# Nanobody variants against a DUF503 domain-containing protein

The target was a DUF503 domain-containing protein from Actinomycetota.

Target sequence: MFTGILELDLLLGDVHSLKEKRTVVRPIVSEVRRRFEVAVAEVGHLQLHRRSLIGVAVVAPDAAHCRRVLDACERWVVARPEIEVLSAHQRLVGDDDEFEAPDVGDDEPSFAQPRQRPGEEDQP

Starting nanobody, numbered sequentially along the chain: QLQLVESGGGLVQAGGSLRLSCTASGSTSRMGWFRQGPGKEREFVAYIFIDYGDTYYADSVKGRFTISRDNAKNTLYLQMNSLKSEDTAVYYCAALGGPPNGRFVWGKGTRVTVSS

Predicted complex (target, then binder):
């Protein structure tokens, strides 16, 4: 079993209140959930009027399934004209114990973030 | 730090073609083109996932524009055909940098003017 995780850091233009922010973010979250059948929510920048961190999660039998779903989510959100995506981070958590206990150094594609995700600890 | 340099903009008559280029100074996982017309908000044009080459286009440019990449040159292209006056804009390259800090970086833009 694999779990795919996508984090999208959004910049919102001309938004001046948390109420106004919700009118931009909630439709995006609802459409991602509906279109792609994923778990999705705002998970960060909750008190910032012009920023939003969206978290997406999906479970699938294999890593390729997770990747296809997360890529579709990312592609759809990036195309939204009402927001700007500042960063995108995808991570897979898989059942690979029998294969290797996580010292597979660098087999993963460069776009897949290192397991230590946090885009570092100094995120804006 | 990842840097992007666009080129290939210019003046062209409606119905004409241009090819934009964007050279990246480092590793990228996604790249795309965006544009901003006079007095308009930035809009999405095209996007490519570098590792497997999947592409996505805005409806307004489908069938006229083609995004592609030369991996050896680390260069993204946008072939723009059948240009319309509505395509007049500053075109920006954007790329998601490679690990560990996958942040989007933007180029300075290249101007495209389509005369009627």
């Amino acid at each position: 079993m694999f779990t795919g995780i996508l984090e999208l850091d959004l910049l919102l233009g001309d938004v001046h209140s948390l109420k106004e922010k919700r009118t931009v973010v909630r439709p995006i979250v609802s459409e991602v959930r509906r279109r792609f059948e994923v778990a999705v929510a705002e998970v960060g920048h909750l008190q910032l009027h012009r920023r939003s961190l969206i978290g997406v999660a999906v479970v699938a039998p294999d890593a390729a399934h997770c990747r296809r779903v997360l890529d579709a989510c990312e592609r759809w959100v990036v195309a939204r004209p009402e927001i700007e995506v500042l960063s995108a981070h995808q991570r897979l958590v898989g059942d690979d114990d029998e294969f290797e206990a996580p010292d597979v150094g660098d087999d993963e594609p460069s776009f897949a973030q290192p397991r230590q995700r946090p885009g570092e600890e100094d995120q804006p | 730090q990842l840097q992007l340099v666009e080129s290939g903009g210019g003046l062209v008559q409606a119905g004409g073609s241009l090819r934009l280029s964007c050279t990246a100074s480092g590793s990228t996982s996604r790249m795309g083109w965006f544009r901003q017309g006079p007095g308009k908000e930035r809009e999405f044009v095209a996007y490519i996932f570098i590792d497997y080459g999947d592409t996505y286009y805005a409806d307004s440019v489908k069938g006229r524009f083609t995004i592609s990449r030369d991996n050896a040159k680390n260069t993204l292209y946008l072939q723009m055909n059948s240009l319309k006056s509505e395509d007049t804009a500053v075109y920006y390259c954007a790329a998601l940098g490679g690990p560990p800090n996958g942040r989007f970086v933007w180029g300075k833009g290249t101007r495209v003017t389509v005369s009627s």

All structures and outcomes below were computed, and none rests on a binding measurement.

## CDR2 and CDR3

Round 1 changed the binder from F to Y at position 49 and R to Y at position 103. F49, in CDR2, had rested on the target's helical D71 and R75, while R103, in CDR3, grazed its strand residues L86 and S87. The pair was computed to be strongly unfavorable. No reliable pose emerged, and neither substitution could be singled out.

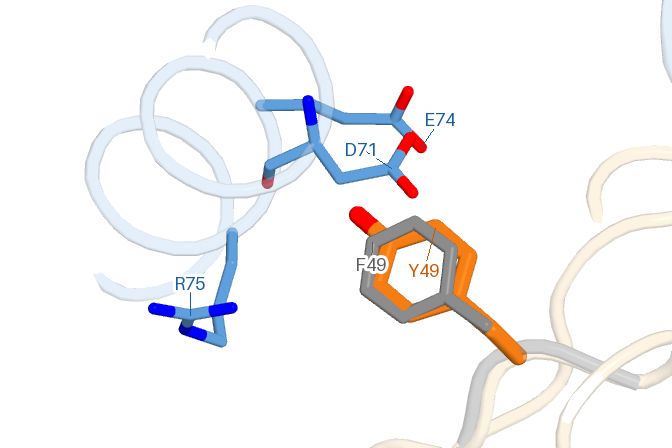
F to Y at position 49, overlaid on the earlier pose, with the old side chain gray, the new one orange and target D71, E74 and R75 blue. In every panel, a dashed line is a polar contact in that particular model; some don't hold up in repeat predictions, and the text doesn't count them.

Round 2 substituted G to L at position 102, where the binder's glycine lightly touched target S87 and A88. This was computed to be highly unfavorable, and the starting design remained the incumbent. The complex could not be modelled with confidence; leucine may have been too bulky so near the strand.

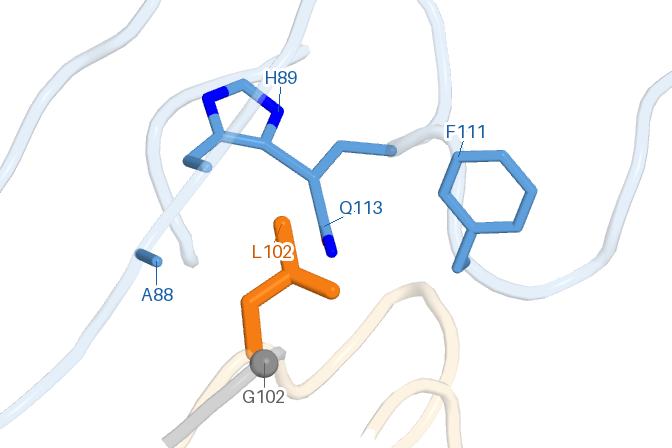
G to L at position 102, overlaid on the earlier pose beside target A88 and H89.

Round 3 tried G to S at position 102, replacing the same glycine beside target S87 and A88. It was computed to be favorable and gave a new incumbent. The pose shifted, and S102 formed a backbone-to-backbone hydrogen bond with target A88. Serine plausibly steadied the loop while fitting where leucine could not.

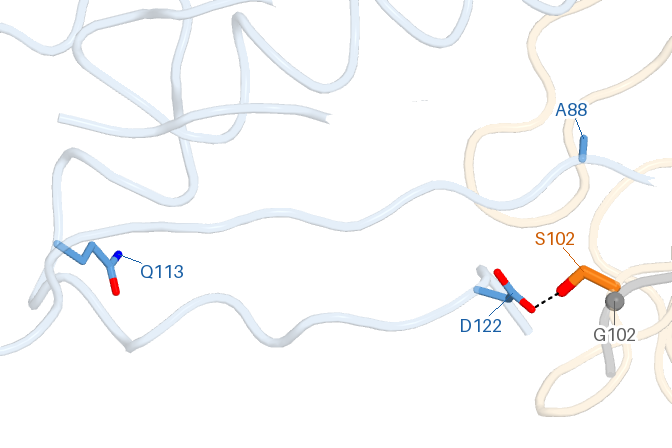
G to S at position 102, with target A88, Q113 and D122.

Round 4 combined Y to S at position 52 with G to N at position 98. The binder's Y52 had packed against and hydrogen-bonded to target R67, whereas G98 had no stable partner. Computed to be strongly favorable, both substitutions were carried forward. Neither new residue held a target contact, and the shifted pose lost a salt bridge from binder R30 to target D71, so the contacts did not explain the gain.

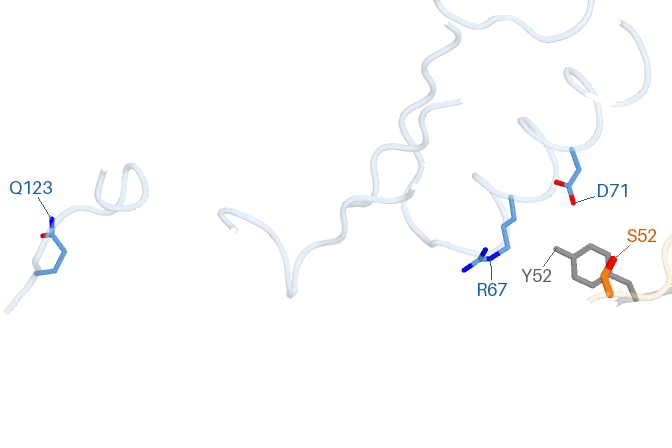
Y to S at position 52, with target R67, D71 and Q123.

Round 5 introduced Y to R at position 47, at the edge of CDR2. The tyrosine had hydrogen-bonded to target E74 and lain against E74, R75 and V78. The substitution was computed to be very unfavorable, with no dependable pose. Arginine probably covered target V78 poorly and may have been repelled by R75.

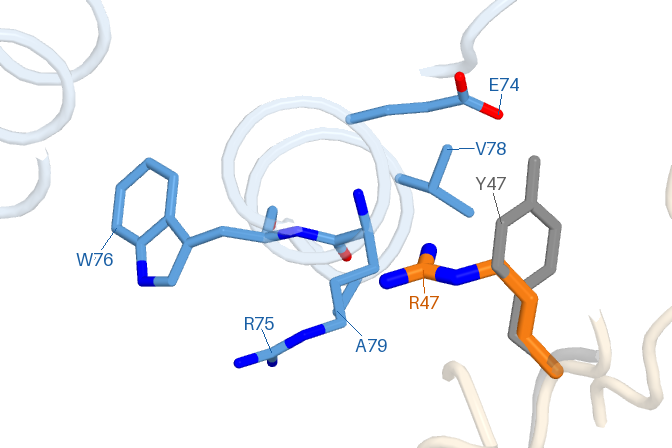
Y to R at position 47, overlaid on the earlier pose beside target E74, R75 and V78.

Round 6 altered both ends of CDR3, with L to M at position 96 and F to S at position 104. L96 had contacted target A88, and F104 had packed against target V85 and L86 while pairing with the L86 backbone. Together they were computed to be markedly unfavorable. The binder's placement became uncertain, perhaps through loss of the aromatic ring, although methionine could have contributed.

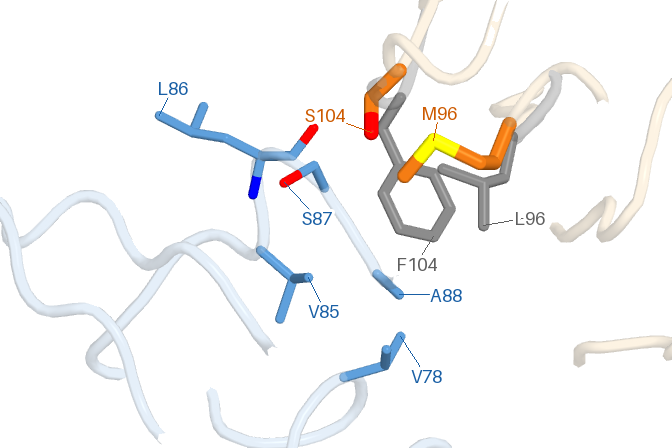
F to S at position 104 and L to M at position 96, overlaid on the earlier pose beside target V85, L86 and A88.

Round 7 replaced two CDR3 prolines that lacked steady target contacts, through P to S at position 99 and P to Y at position 100. The variant was computed to be favorable and became the incumbent. In a shifted pose, S99 brushed target H89 and Y100 made a backbone hydrogen bond to it. Removing the prolines may have freed the loop to reach the strand.

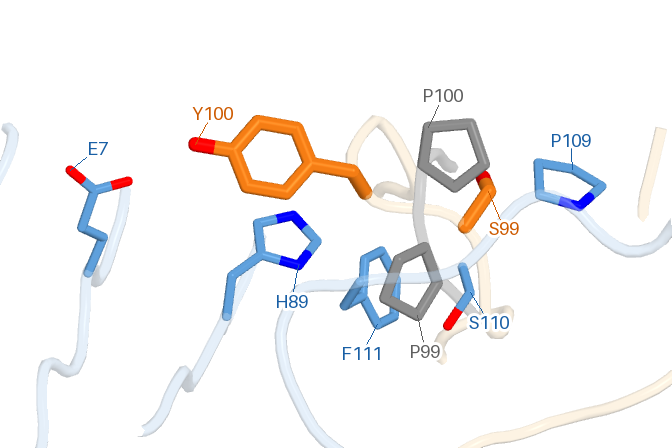
P to Y at position 100 and P to S at position 99, with the old binder overlaid on the new pose near target E7 and H89.

## CDR1 and the target helix

Round 8 paired R to T at position 30, in CDR1, with N to L at position 98. The binder's R30 had packed against target E74 and formed a salt bridge with it; N98 had no lasting contact. This pair was computed to be strongly unfavorable and yielded no trustworthy pose. Short, neutral threonine could not supply that salt bridge, one possible cause.

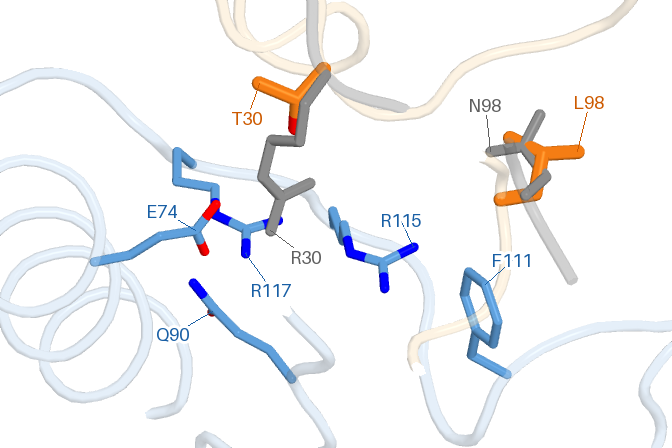
R to T at position 30 and N to L at position 98, overlaid on the earlier pose beside target E74 and Q90.

Round 9 made R to Q at position 30 and S to L at position 99, replacing the binder's charged partner for target E74 and its light contact with target H89. The combination was computed to be highly unfavorable. No pose was well defined. Glutamine kept polarity without charge, again suggesting a role for the salt bridge, though leucine's effect was not isolated.

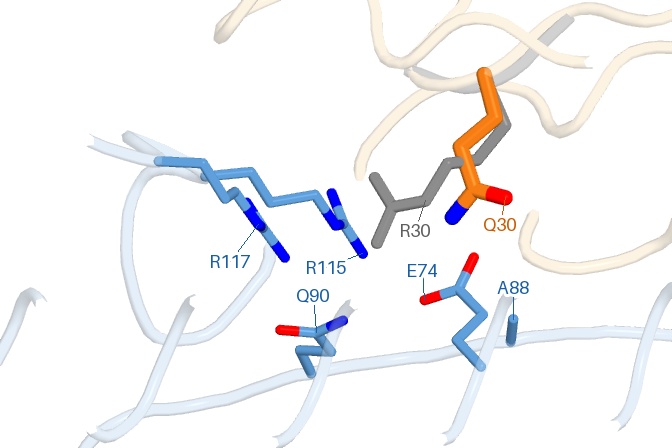
R to Q at position 30, overlaid on the earlier pose beside target E74, A88 and Q90.

Round 10 tested S to G at position 29, a CDR1 site with no persistent target contact. It was computed to be unfavorable and was not kept. Glycine made no steady contact either, though the pose moved and binder Y47 gained packing against target R75. The contacts left the result unexplained; extra flexibility beside binder R30 was one possibility.

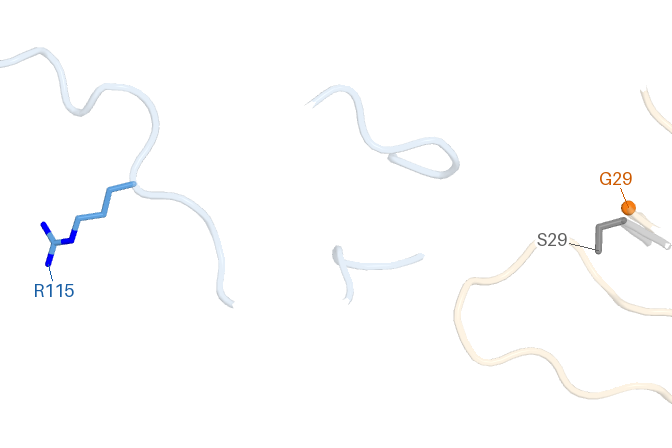
S to G at position 29, with target R115.

Round 11 joined Y to E at position 47 with F to Y at position 49. In the incumbent, Y47 hydrogen-bonded to target E74 and covered E74 and V78, while F49 lay on target D71 and E74. The result was computed to be very unfavorable, without a credible pose. Glutamate may have been repelled by these acidic residues, and the added hydroxyl, also present in round 1, may have fitted poorly.

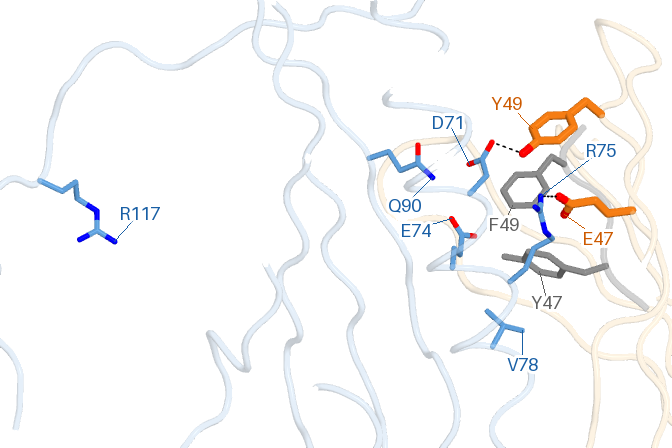
F to Y at position 49 and Y to E at position 47, with target D71, E74, R75 and V78.

## The target strand and the binder's aromatic residues

Round 12 comprised L to V at position 96 and R to P at position 103. Binder L96 had packed against target A88. Binder R103 had rested on target L86 and formed a salt bridge with D9, despite the target's like-charged R51 nearby. The pair was computed to be strongly unfavorable. Both new residues only skimmed the strand, suggesting a looser fit. As the pose shifted, binder Y100 gained packing on target H89, but Y100 and S102 lost their backbone hydrogen bonds to it, and binder R42 lost its salt bridge with target E84.

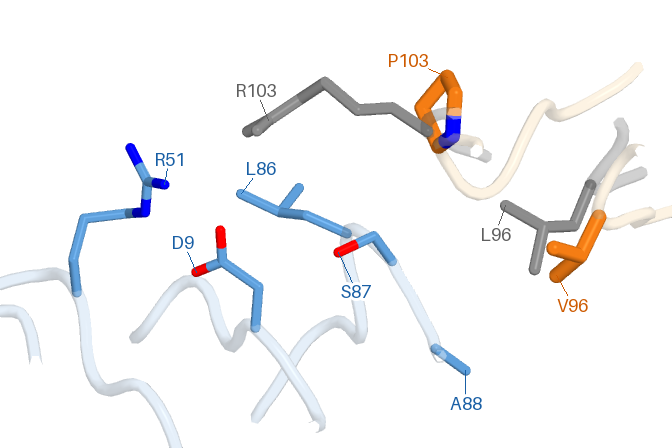
R to P at position 103 and L to V at position 96, with target D9, R51, L86 and A88.

Round 13 brought R to K at position 30 and Y to F at position 100, at the binder's salt bridge to target E74 and its backbone hydrogen bond to target H89. These were computed to be markedly unfavorable, and the binder could not be placed reliably. Lysine retained the charge, so arginine's shape, the tyrosine hydroxyl or both may have mattered.

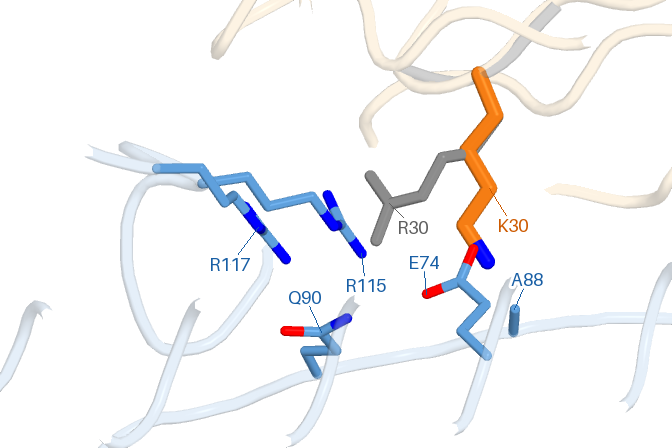
R to K at position 30, overlaid on the earlier pose beside target E74, A88 and Q90.

Round 14 applied Y to F at position 56, just past CDR2, and L to G at position 96. The old side chains had packed against target R75 and A88, respectively. The variant was computed to be highly unfavorable. It adopted a different pose in which F56 still met target R75 but G96 held no contact, making the missing leucine the likelier, though unproven, cause.

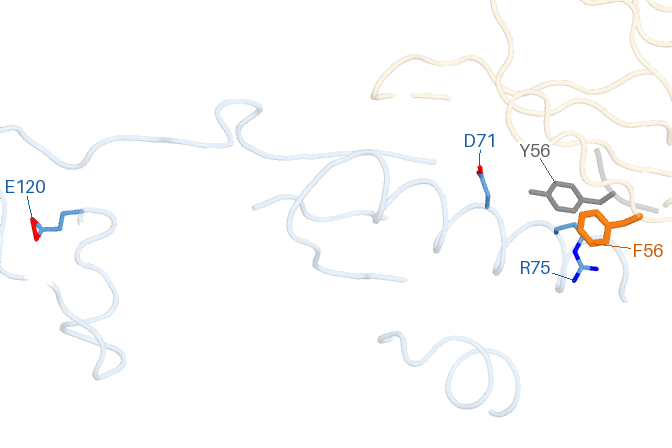
Y to F at position 56, with target D71, R75 and E120.

Round 15 examined F to Q at position 49, where the binder's ring lay on target D71 and E74. This was computed to be strongly unfavorable. Q49 hydrogen-bonded to target D71, but the pose shifted. Binder F44 left target V78 and A79 for R75, which binder Y47 also contacted; binder F34 met target A79, and the salt bridge from binder R42 to target E84 disappeared. The polar bond apparently could not replace the ring's packing.

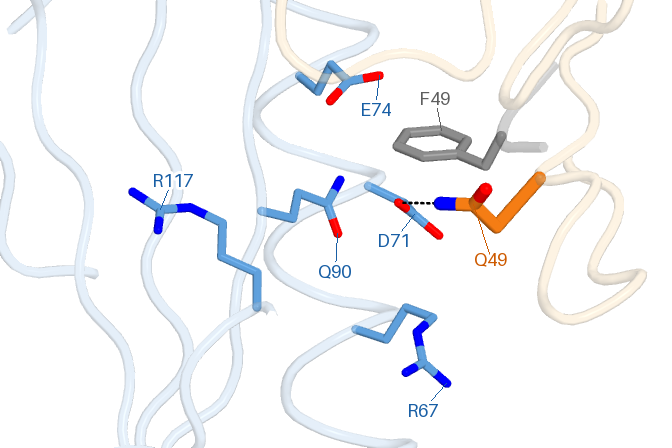
F to Q at position 49, with target R67, D71 and E74.

Round 16 coupled R to P at position 103 with F to Y at position 104. Binder R103 had engaged target D9 and L86, and F104 had covered target V85 and L86 while bonding to the L86 backbone. The two were computed to be very unfavorable. With no convincing pose, the effect of the added hydroxyl could not be separated from that of proline.

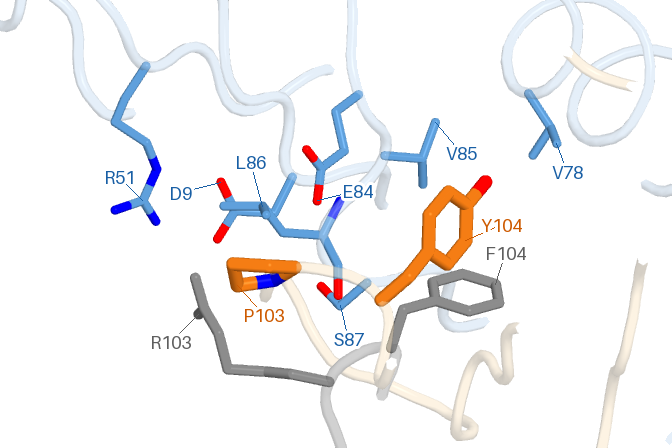
F to Y at position 104 and R to P at position 103, overlaid on the earlier pose beside target D9, V85 and L86.

Round 17 isolated R to P at position 103, replacing the arginine that bridged to target D9 and rested on L86. Alone, it was computed to be strongly unfavorable and left the pose unresolved, enough to account for rounds 12 and 16. Proline removed the charge and probably distorted the backbone beside binder F104.

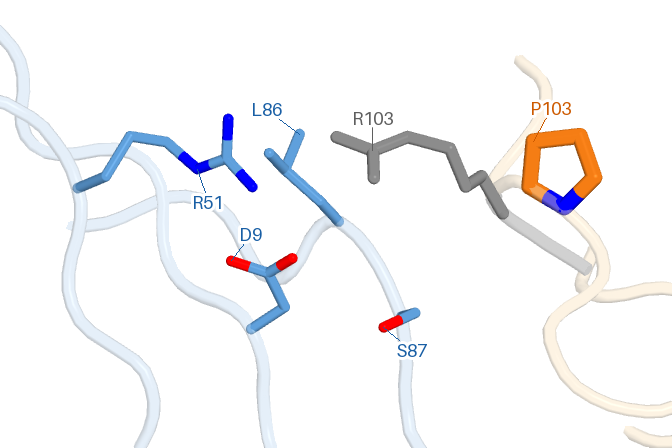
R to P at position 103, overlaid on the earlier pose beside target D9, R51 and L86.

## The whole interface

The best design was the incumbent from round 7, carrying S52, N98, S99, Y100 and S102. It was computed to be far more favorable than the start, with a confidently modelled interface.

Final sequence: QLQLVESGGGLVQAGGSLRLSCTASGSTSRMGWFRQGPGKEREFVAYIFIDSGDTYYADSVKGRFTISRDNAKNTLYLQMNSLKSEDTAVYYCAALGNSYNSRFVWGKGTRVTVSS

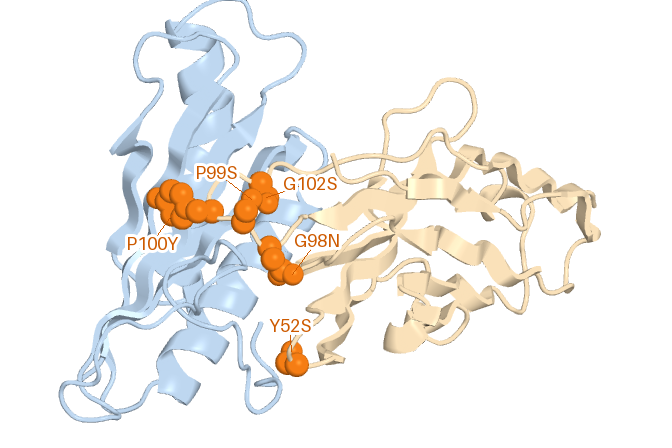
The final complex, with the target pale blue, the binder pale orange and side chains that differ from the start as orange spheres.

The predictions favored a binder that engaged both the target's helix and its strand. On the helix, they favored arginine at binder position 30 facing target E74, with the binder's aromatic F44, Y47, F49 and Y56 covering the surface from D71 to A79. On the strand, the preferred design placed hydrophobic L96 and F104 against target A88, V85 and L86, and made backbone hydrogen bonds through Y100, S102 and F104. Its R42 and R103 paired with target E84 and D9.

A small serine suited binder position 102, while the gains at positions 52 and 98, and at 99 and 100, were seen only in pairs. The predictions disfavored leucine at 102, proline at 103, glutamine at 49, glycine at 29 and charged residues at 47. Every variant replacing binder R30, L96 or F104 also fared much worse, although each carried a second substitution.